Q: Which two proteins are involved here?

A: The target is an alpha/beta hydrolase fold-3 domain-containing protein from Clostridia, possibly one domain of it. The binder is a 66-residue minibinder.

Target sequence: METMNLPLGARLWIADAPKDPKGMILICPGGGYQWLSPREAQPVARAFTAAGWAAAVVYYTIREKPGQPPLGTLPVRQLGEALQTMQQRFPALSALVCGFSAGGHLAASLGVHWRELGLPRPDGMILGYPVITAGKYAHRGSIQNLAGSDDPGWYSLETQVTADTPPAFFWHTVTDPEVPVQNSLLLAGALSAAGVRYEMHLYPRGVHGLSLATPEVDEPEKHRVADPHIAGWFGQCLEWLDILKTTKE

Starting binder sequence: MKFRARKNGVEIIFDSERGLIVVEFGPDLDADDDFDDDFDDDDDDDDDLDDDLFDVLSEIVDLFRR

In silico complex, binder last:
């Protein structure tokens, strides 16, 4: 593995690549834009490398204390910088962004805002129980860490989808008590309206933050315990990636 | 066992053995269907497609919460 400090202040953790990688995945851990969950970071990168993908984790800037300035566009610019760095390292590979919870919001932010911000376009998005909206179903802490007291509309990603938004695979539990499932439902509606391909998997039961949903990422204190049914999302994601690769955008 | 419902490029698949709802979208999903699009429920206003899908999905989600 290798670690790089990027000019905008993020740190990039690059897993040892498999031989002849199928493509590459940039991983954005969740944590409400105030923490970076280890459970959504290196274990996920390792799962992708074991499946033949190059992978890296983006340790983006967070707002640890309420007195700090809102983050604004800094995290999404940091992700764009990380994507550019990885594309230079692997110029022949497709590059996707992956994120969980608030990290899902970050990954999807690049997907909907890349052109406006002059950042590279990811080839696809992989989102686990993502924060999406700044409206009725918002995860307020995440949106406040980005916008502060400013108008949050730009961070309501379902309102920002265009025909140039990359394809998406995403999943959510219906009973998620922290990020309402309507975040994913709103994204699905917006992608459909814009003609953008996607696949969404909804699991009727489960808590927030299951990550891979394997024993490696258990957190029993928060009722985050391995669930072989939900853990199947990763295999479904790999199948979707194979389909995306063969249809070549 | 799986059951499929399909409208306007969206497929909703119920997998009763997995306890899972899969929703897919692709413009090509409607490309091979003859006459499905001509009389798909007499909808008068296509501008509300987003709202219709969100409402449908919300109703499905509400059933799982009860």
């Amino acid at each position: 593995m290798e670690t790089m400090n990027l000019p905008l202040g993020a740190r990039l953790w690059i897993a040892d690549a498999p031989k002849d990688p199928k493509g590459m995945i940039l991983i954005c851990p969740g944590g409400g834009y105030q923490w970076l969950s280890p459970r959504e970071a290196q274990p996920v990168a390792r799962a992708f490398t074991a499946a033949g993908w190059a992978a890296a984790v983006v340790y983006y800037t967070i707002r640890e204390k309420p007195g700090q300035p809102p983050l604004g566009t800094l995290p999404v610019r940091q992700l764009g910088e990380a994507l550019q760095t990885m594309q230079q390292r692997f110029p022949a590979l497709s590059a996707l962004v992956c994120g969980f919870s608030a990290g899902g919001h970050l990954a999807a932010s690049l997907g909907v805002h890349w052109r406006e911000l002059g950042l590279p376009r990811p080839d696809g998005m992989i989102l686990g129980y993502p924060v999406i909206t700044a409206g009725k179903y918002a995860h307020r802490g995440s949106i406040q860490n980005l916008a502060g007291s400013d108008d949050p509309g730009w961070y309501s990603l379902e309102t920002q989808v265009t025909a140039d938004t990359p394809p998406a695979f995403f999943w959510h539990t219906v009973t998620d008590p922290e990020v309402p499932v309507q975040n994913s439902l709103l994204l699905a509606g917006a992608l459909s309206a814009a003609g953008v391909r996607y696949e969404m998997h909804l699991y009727p039961r489960g808590v927030h933050g299951l990550s891979l949903a394997t024993p490696e990422v258990d957190e029993p204190e928060k009722h985050r315990v391995a669930d072989p049914h939900i853990a199947g999302w990763f295999g479904q994601c790999l199948e979707w990636l194979d389909i995306l690769k063969t249809t070549k955008e | 066992m799986k059951f499929r419902a399909r409208k306007n490029g969206v497929e909703i698949i119920f997998d009763s053995e997995r306890g899972l709802i899969v929703v897919e979208f692709g413009p090509d999903l409607d490309a091979d269907d003859d006459f499905d699009d001509d009389f798909d429920d007499d909808d008068d206003d296509d501008d509300d497609l987003d709202d219709d899908l969100f409402d449908v999905l919300s109703e499905i989600v509400d059933l799982f919460r009860r």

Q: Where does the binder sit?

A: On two neighbouring surfaces of the target. The binder's third strand, roughly residues 19 to 25, pairs backbone to backbone with the target strand running from Y198 to Y203. The binder's second helix lies over a greasy patch made by V174 and the target helix carrying Q182, L185 and L186. Between them, the binder's loop at 26 to 28 faces the target's R197. Structures and binding changes alike come from a structure prediction model, not from the lab.

Q: Start with the strand. F25 packs on the target's S192, G195, V196 and Y198, and its backbone pairs with Y198. Would the mutation F25Y help or hurt the interaction with the target?

A: Help, by prediction, so Y25 joins the parent. Y25 keeps every one of those contacts, backbone pairing included. The contacts alone don't explain the gain; perhaps the added hydroxyl suits a surface that includes the polar S192, while the aromatic ring is retained.

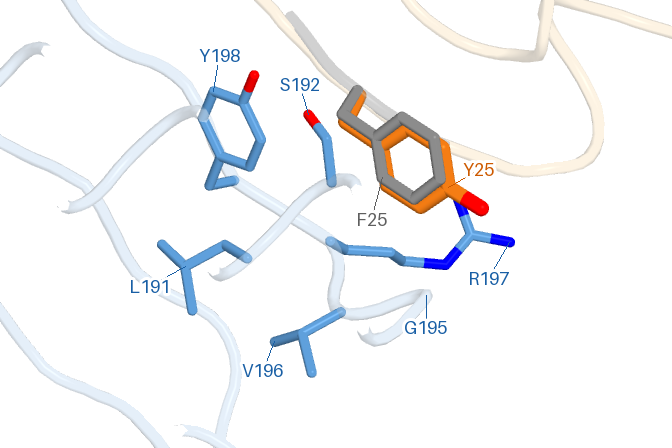
F25Y beside the target's L191, S192, G195, V196, R197 and Y198, with the old side chain in gray, the new one in orange and the target's residues in blue. Here and below, any dashes link polar atoms that lie close in one sampled model; the description keeps to bonds found in a majority of the models.

Q: Now the second helix. E59 has no steady contact with the target. What's the likely effect of E59S?

A: Likely no real change in binding, so the parent keeps E59. S59 doesn't touch the target either. Swapping a charged side chain for a small polar one seems to matter little where neither reaches the partner.

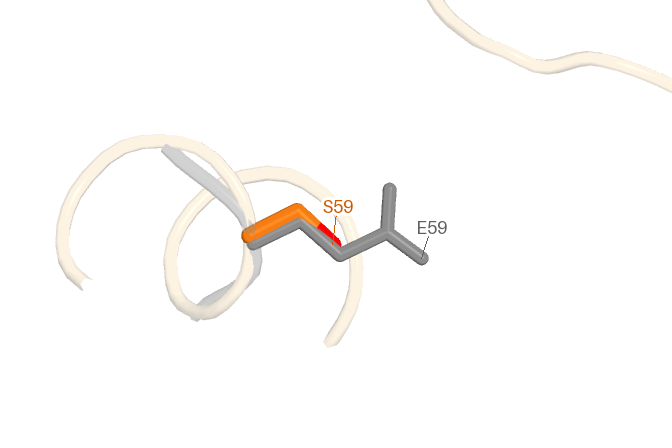
E59S on the binder's second helix, with no target residue close enough to be drawn.

Q: Next, a triple mutant: V22G, V61T and F64L. In the parent, V22 packs on H201, V61 on V174 and L185, and F64 on P204. How would binding to the target shift if the binder took on all three?

A: It would probably weaken, and by a lot, so none of them is kept. The prediction gives no trustworthy placement for the mutant, so its new contacts can't be read. Together the mutations remove side-chain bulk at 22, add polarity at 61 and replace an aromatic ring at 64. Less greasy contact is a plausible cause, but the three can't be told apart.

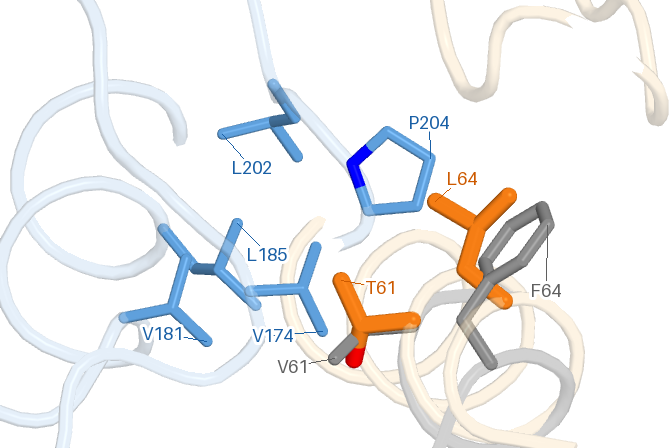
V61T and F64L near the target's V174, V181, L185, L202 and P204.

Q: In the loop after the strand, D28 forms a salt bridge with the target's R197. Does D28T strengthen how the binder holds onto the target?

A: No, binding is predicted to get weaker, and the parent keeps D28. T28 makes no steady contact with the target. Threonine has no charge to offer an arginine, so the lost salt bridge is the likely reason.

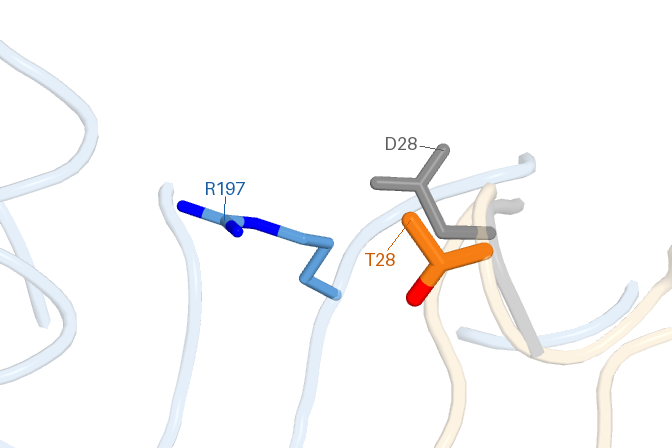
D28T facing the target's R197.

Q: Back on the helix, L57 packs on the target's L185. Would L57A help or hurt the interaction?

A: Hurt, and badly, according to the prediction; L57 stays. The mutant has no reliably predicted pose, so there are no new contacts to compare. Alanine is still nonpolar but much smaller, so the likely problem is a poorly filled space against L185.

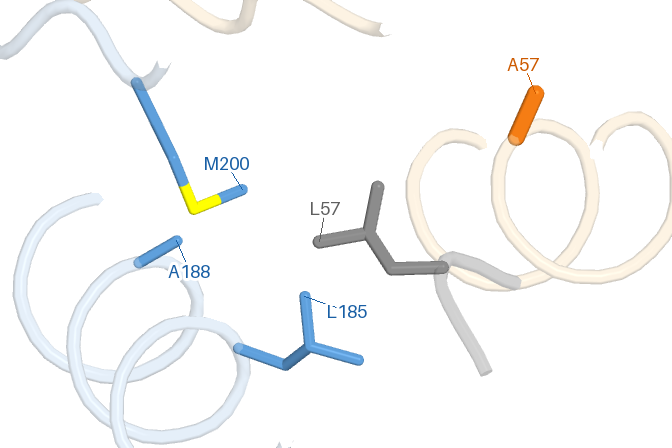
L57A laid onto the earlier design's pose, near the target's L185, A188 and M200.

Q: On the strand, E24 packs on the target's E199 even though the two carry like charges. What's the likely effect of E24D?

A: Likely a loss in binding, so E24 remains. D24 still sits near E199 with the same charge, but no longer packs on it. The shorter side chain probably gives up the useful contact while keeping the unfavourable charge.

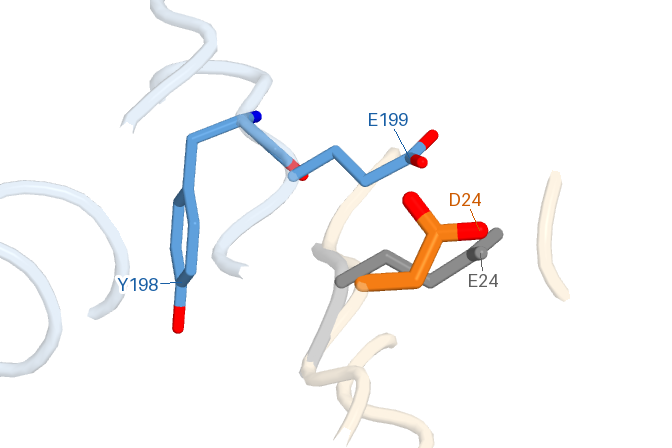
E24D near the target's Y198 and E199.

Q: G26 sits in the loop beside D28 and only grazes the target's R197. How would binding shift if the binder took on G26N?

A: It would probably strengthen, and N26 enters the parent alongside Y25. N26 hydrogen-bonds to R197, which glycine has no side chain to do. That added polar contact is the likely source of the gain.

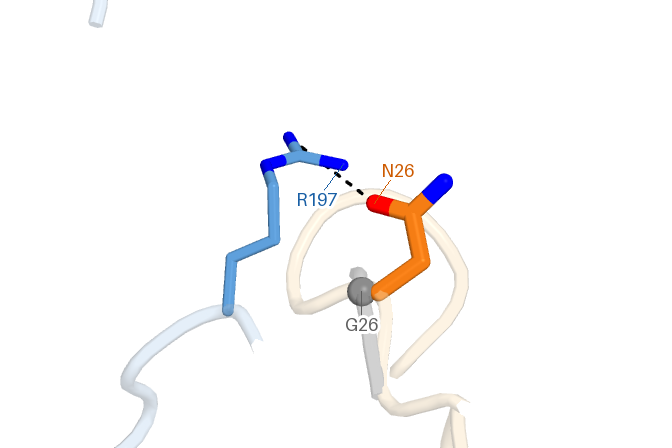
G26N beside the target's R197.

Q: D52 lies in the loop leading into the second helix, without a steady target contact. Does D52N strengthen how the binder holds on?

A: No, binding is predicted to stay roughly where it was, and D52 is kept. N52 has no steady contact either. Removing one negative charge here appears to make little difference, probably because the position is away from the interface.

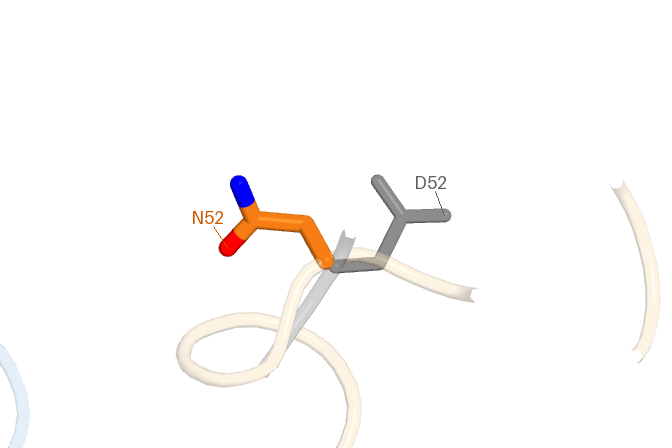
D52N in the loop before the second helix, with no target residue close enough to be drawn.

Q: At the start of the strand, L20 packs on the target's H201 and Y203. Would L20I help or hurt?

A: Neither, really, by prediction, so the parent still has L20. I20 packs on the same two residues. Leucine and isoleucine are equally greasy and nearly the same size, which fits the flat result.

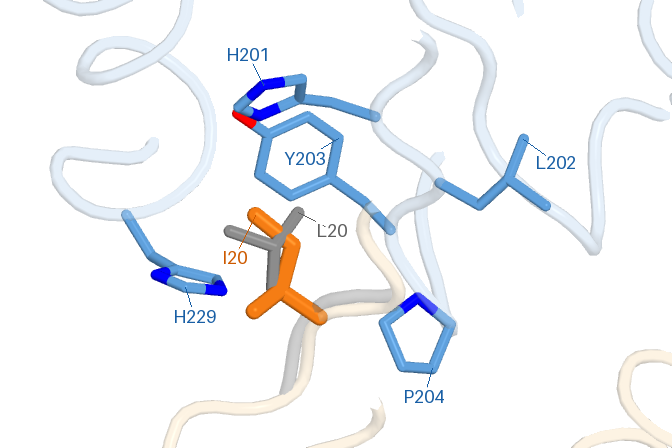
L20I near the target's H201, L202, Y203, P204 and H229.

Q: Now take L20I again, but joined by I21L and E24I. L20 packs on H201 and Y203, I21 packs on L202 and pairs with its backbone, and E24 sits near the like-charged E199. What's the likely effect of the three together?

A: Likely a gain in binding, so I20, L21 and I24 all enter the parent. L21 keeps both contacts with L202. I24 packs on E199, I20 now touches only Y203, and F64 on the helix also reaches V174. L20I alone changes little, so the gain probably depends on I21L, E24I or the combination. Removing the like charge at 24 is a reasonable contributor, but no mutant isolates it.

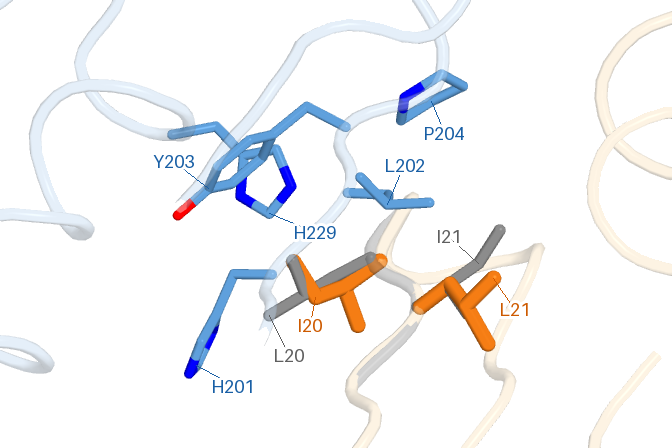
L20I and I21L near the target's H201, L202, Y203, P204 and H229.

Q: Another triple: G19A, Y25Q and D28E. G19's backbone hydrogen-bonds to H229, Y25 packs on S192, G195, V196 and Y198 while pairing with Y198, and D28 holds its salt bridge with R197. How would binding shift?

A: It would likely weaken severely, so all three are left out. A19 keeps the backbone bond and adds packing on P204, and E28 keeps the salt bridge. Q25 hydrogen-bonds to the backbone of S192 but no longer packs on G195 or V196. N26 also loses its bond to R197, and F54 its contact with Y137. Losing the aromatic ring at 25 is a plausible cause, though the mutations came together and the blame can't be assigned.

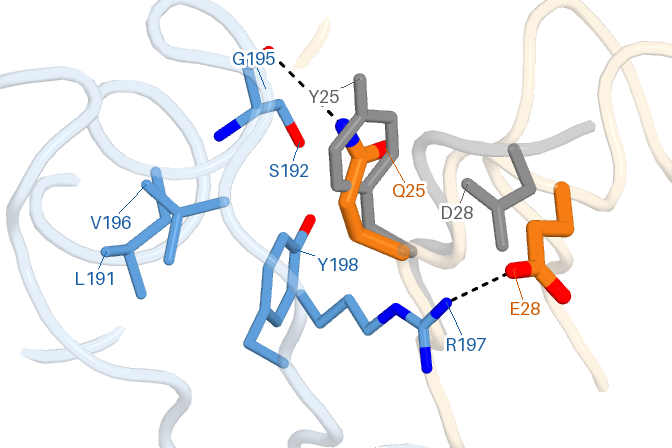
Y25Q and D28E near the target's L191, S192, G195, V196, R197 and Y198.

Q: Near the end of the helix, F64 packs on the target's V174 and P204. Does F64Y strengthen the binder's hold?

A: No, binding is predicted to get weaker, and F64 stays. Y64 packs on the same two residues, so the contacts don't explain the drop. A hydroxyl in a greasy spot may carry a cost, but that is only a guess.

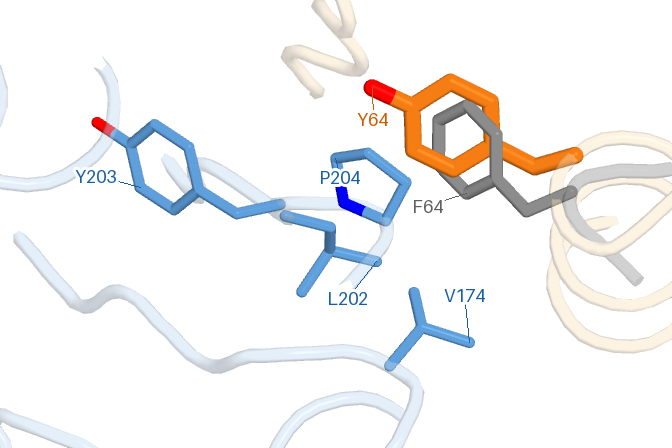
F64Y near the target's V174, L202, Y203 and P204.

Q: What about R4K, R18A and I60V in one mutant? R4 and I60 have no steady target contact, and R18 hydrogen-bonds to H229 only through its backbone. Would they help or hurt?

A: Help, by prediction, so K4, A18 and V60 all join the parent. A18 keeps the backbone bond to H229, while K4 and V60 still make no steady contact. The contacts don't explain the gain, and the three mutations can't be separated. What they do suggest is that the arginine side chain at 18 isn't essential.

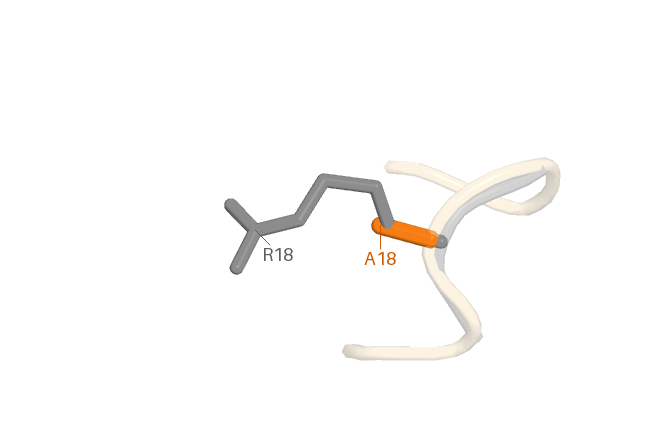
R18A in the loop before the third strand, with no target residue close enough to be drawn.

Q: Next come G19F, L53T and R65L together. G19's backbone bonds to H229, L53 packs on G189, and R65 just brushes V174. What's the likely effect?

A: Likely a large loss in binding, so G19, L53 and R65 remain. The mutant's pose is too uncertain to read contacts from. A bulky ring at 19 and a polar side chain in place of a greasy one at 53 could each do harm, but nothing here separates them.

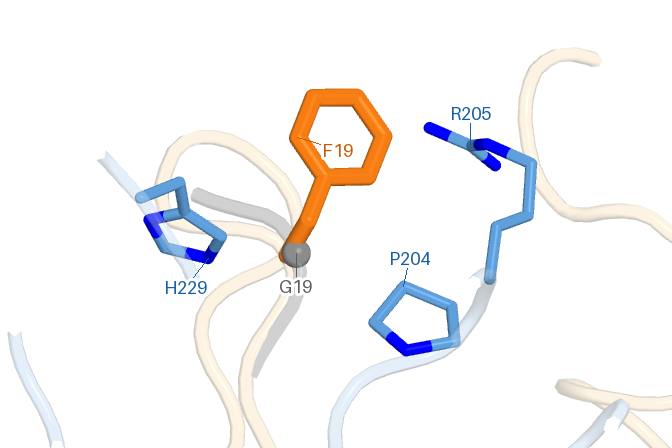
G19F near the target's P204, R205 and H229.

Q: Return to F64, which packs on V174 and P204. How would binding shift with F64W?

A: It would likely weaken, so F64 stays. W64 still packs on V174 and P204, and adds L202 and Y203. More contacts evidently don't mean better predicted binding here; the larger ring may simply fit less well.

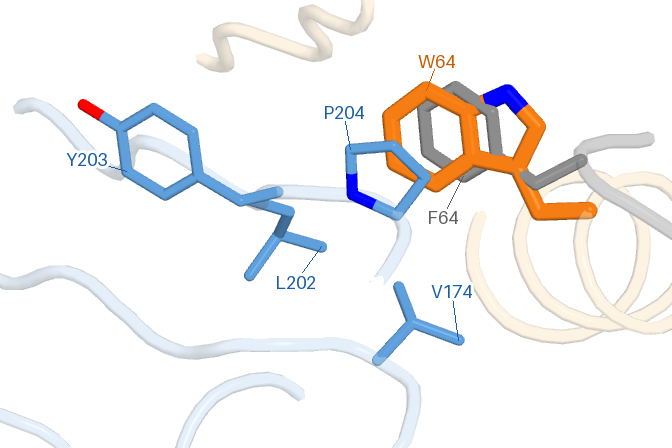
F64W near the target's V174, L202, Y203 and P204.

Q: In the middle of the strand, L21 packs on L202 and pairs with its backbone. Does L21K strengthen the hold?

A: No, binding is predicted to get much weaker, and L21 is kept. K21 does gain a salt bridge with E199 and packs on E199 and H201. But it loses L202, whose backbone pairing passes to I20, and G19 loses its bond to H229. The new charge pair probably doesn't repay the lost greasy contact and disturbed strand pairing.

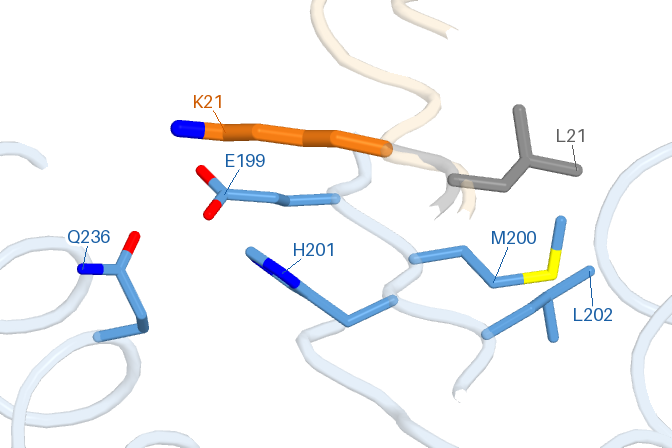
L21K near the target's E199, M200, H201, L202 and Q236.

Q: And R65N, at the end of the helix, where R65 barely reaches V174?

A: Its likely effect is no real change in binding, so the parent keeps R65. N65 has no steady target contact. With so little contact to lose, a neutral result is unsurprising.

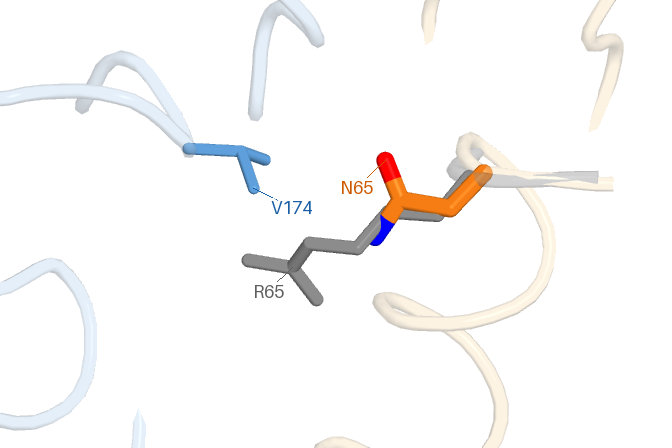
R65N near the target's V174.

Q: So which design comes out best overall?

A: The parent as it now stands, with R4K, R18A, L20I, I21L, E24I, F25Y, G26N and I60V. It is predicted to bind far better than the starting design, with a confidently modelled interface. Whether it really binds is unknown.

Final binder sequence: MKFKARKNGVEIIFDSEAGILVVIYNPDLDADDDFDDDFDDDDDDDDDLDDDLFDVLSEVVDLFRR

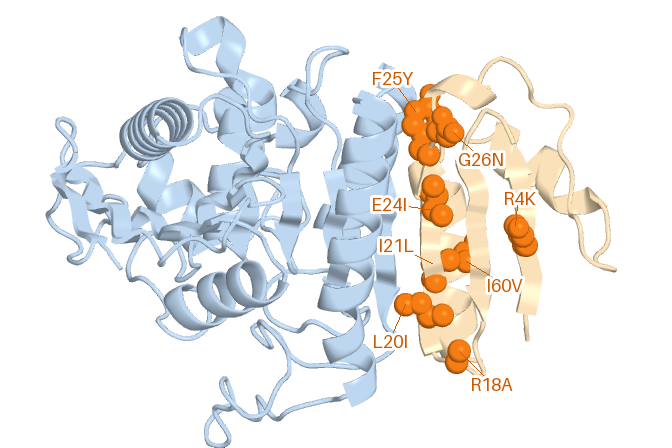
The whole final complex, with the target in pale blue, the binder in pale orange and the side chains that differ from the start as orange spheres.

Q: What does this target want from a binder?

A: The predictions favor a greasy strand along Y198 to Y203. Position 21 needs a nonpolar side chain against L202, and lysine there is costly despite its salt bridge with E199. Position 20 accepts leucine or isoleucine. At 24, shortening glutamate to aspartate hurts, while isoleucine belongs to a winning group, so a nonpolar residue beside E199 looks promising but unproven alone. At 25, tyrosine is favored over phenylalanine; glutamine appears only in a losing group.

Around R197, the predictions favor polar partners: asparagine at 26 for a hydrogen bond and aspartate at 28 for a salt bridge. An uncharged threonine at 28 is best avoided.

On the helix, keep leucine at 57 to fill the space against L185, and phenylalanine at 64, since both tyrosine and tryptophan are predicted to be worse. Be wary of trimming or adding polarity at 22, 53 and 61, and of replacing glycine at 19, though those warnings come only from grouped mutations. Positions 52, 59 and 65 tolerate the single changes tried, so they offer little to gain from those swaps. Above all, judge a mutation by what it gives up as well as what it adds: extra contacts at 64 and a new salt bridge at 21 both come with weaker predicted binding.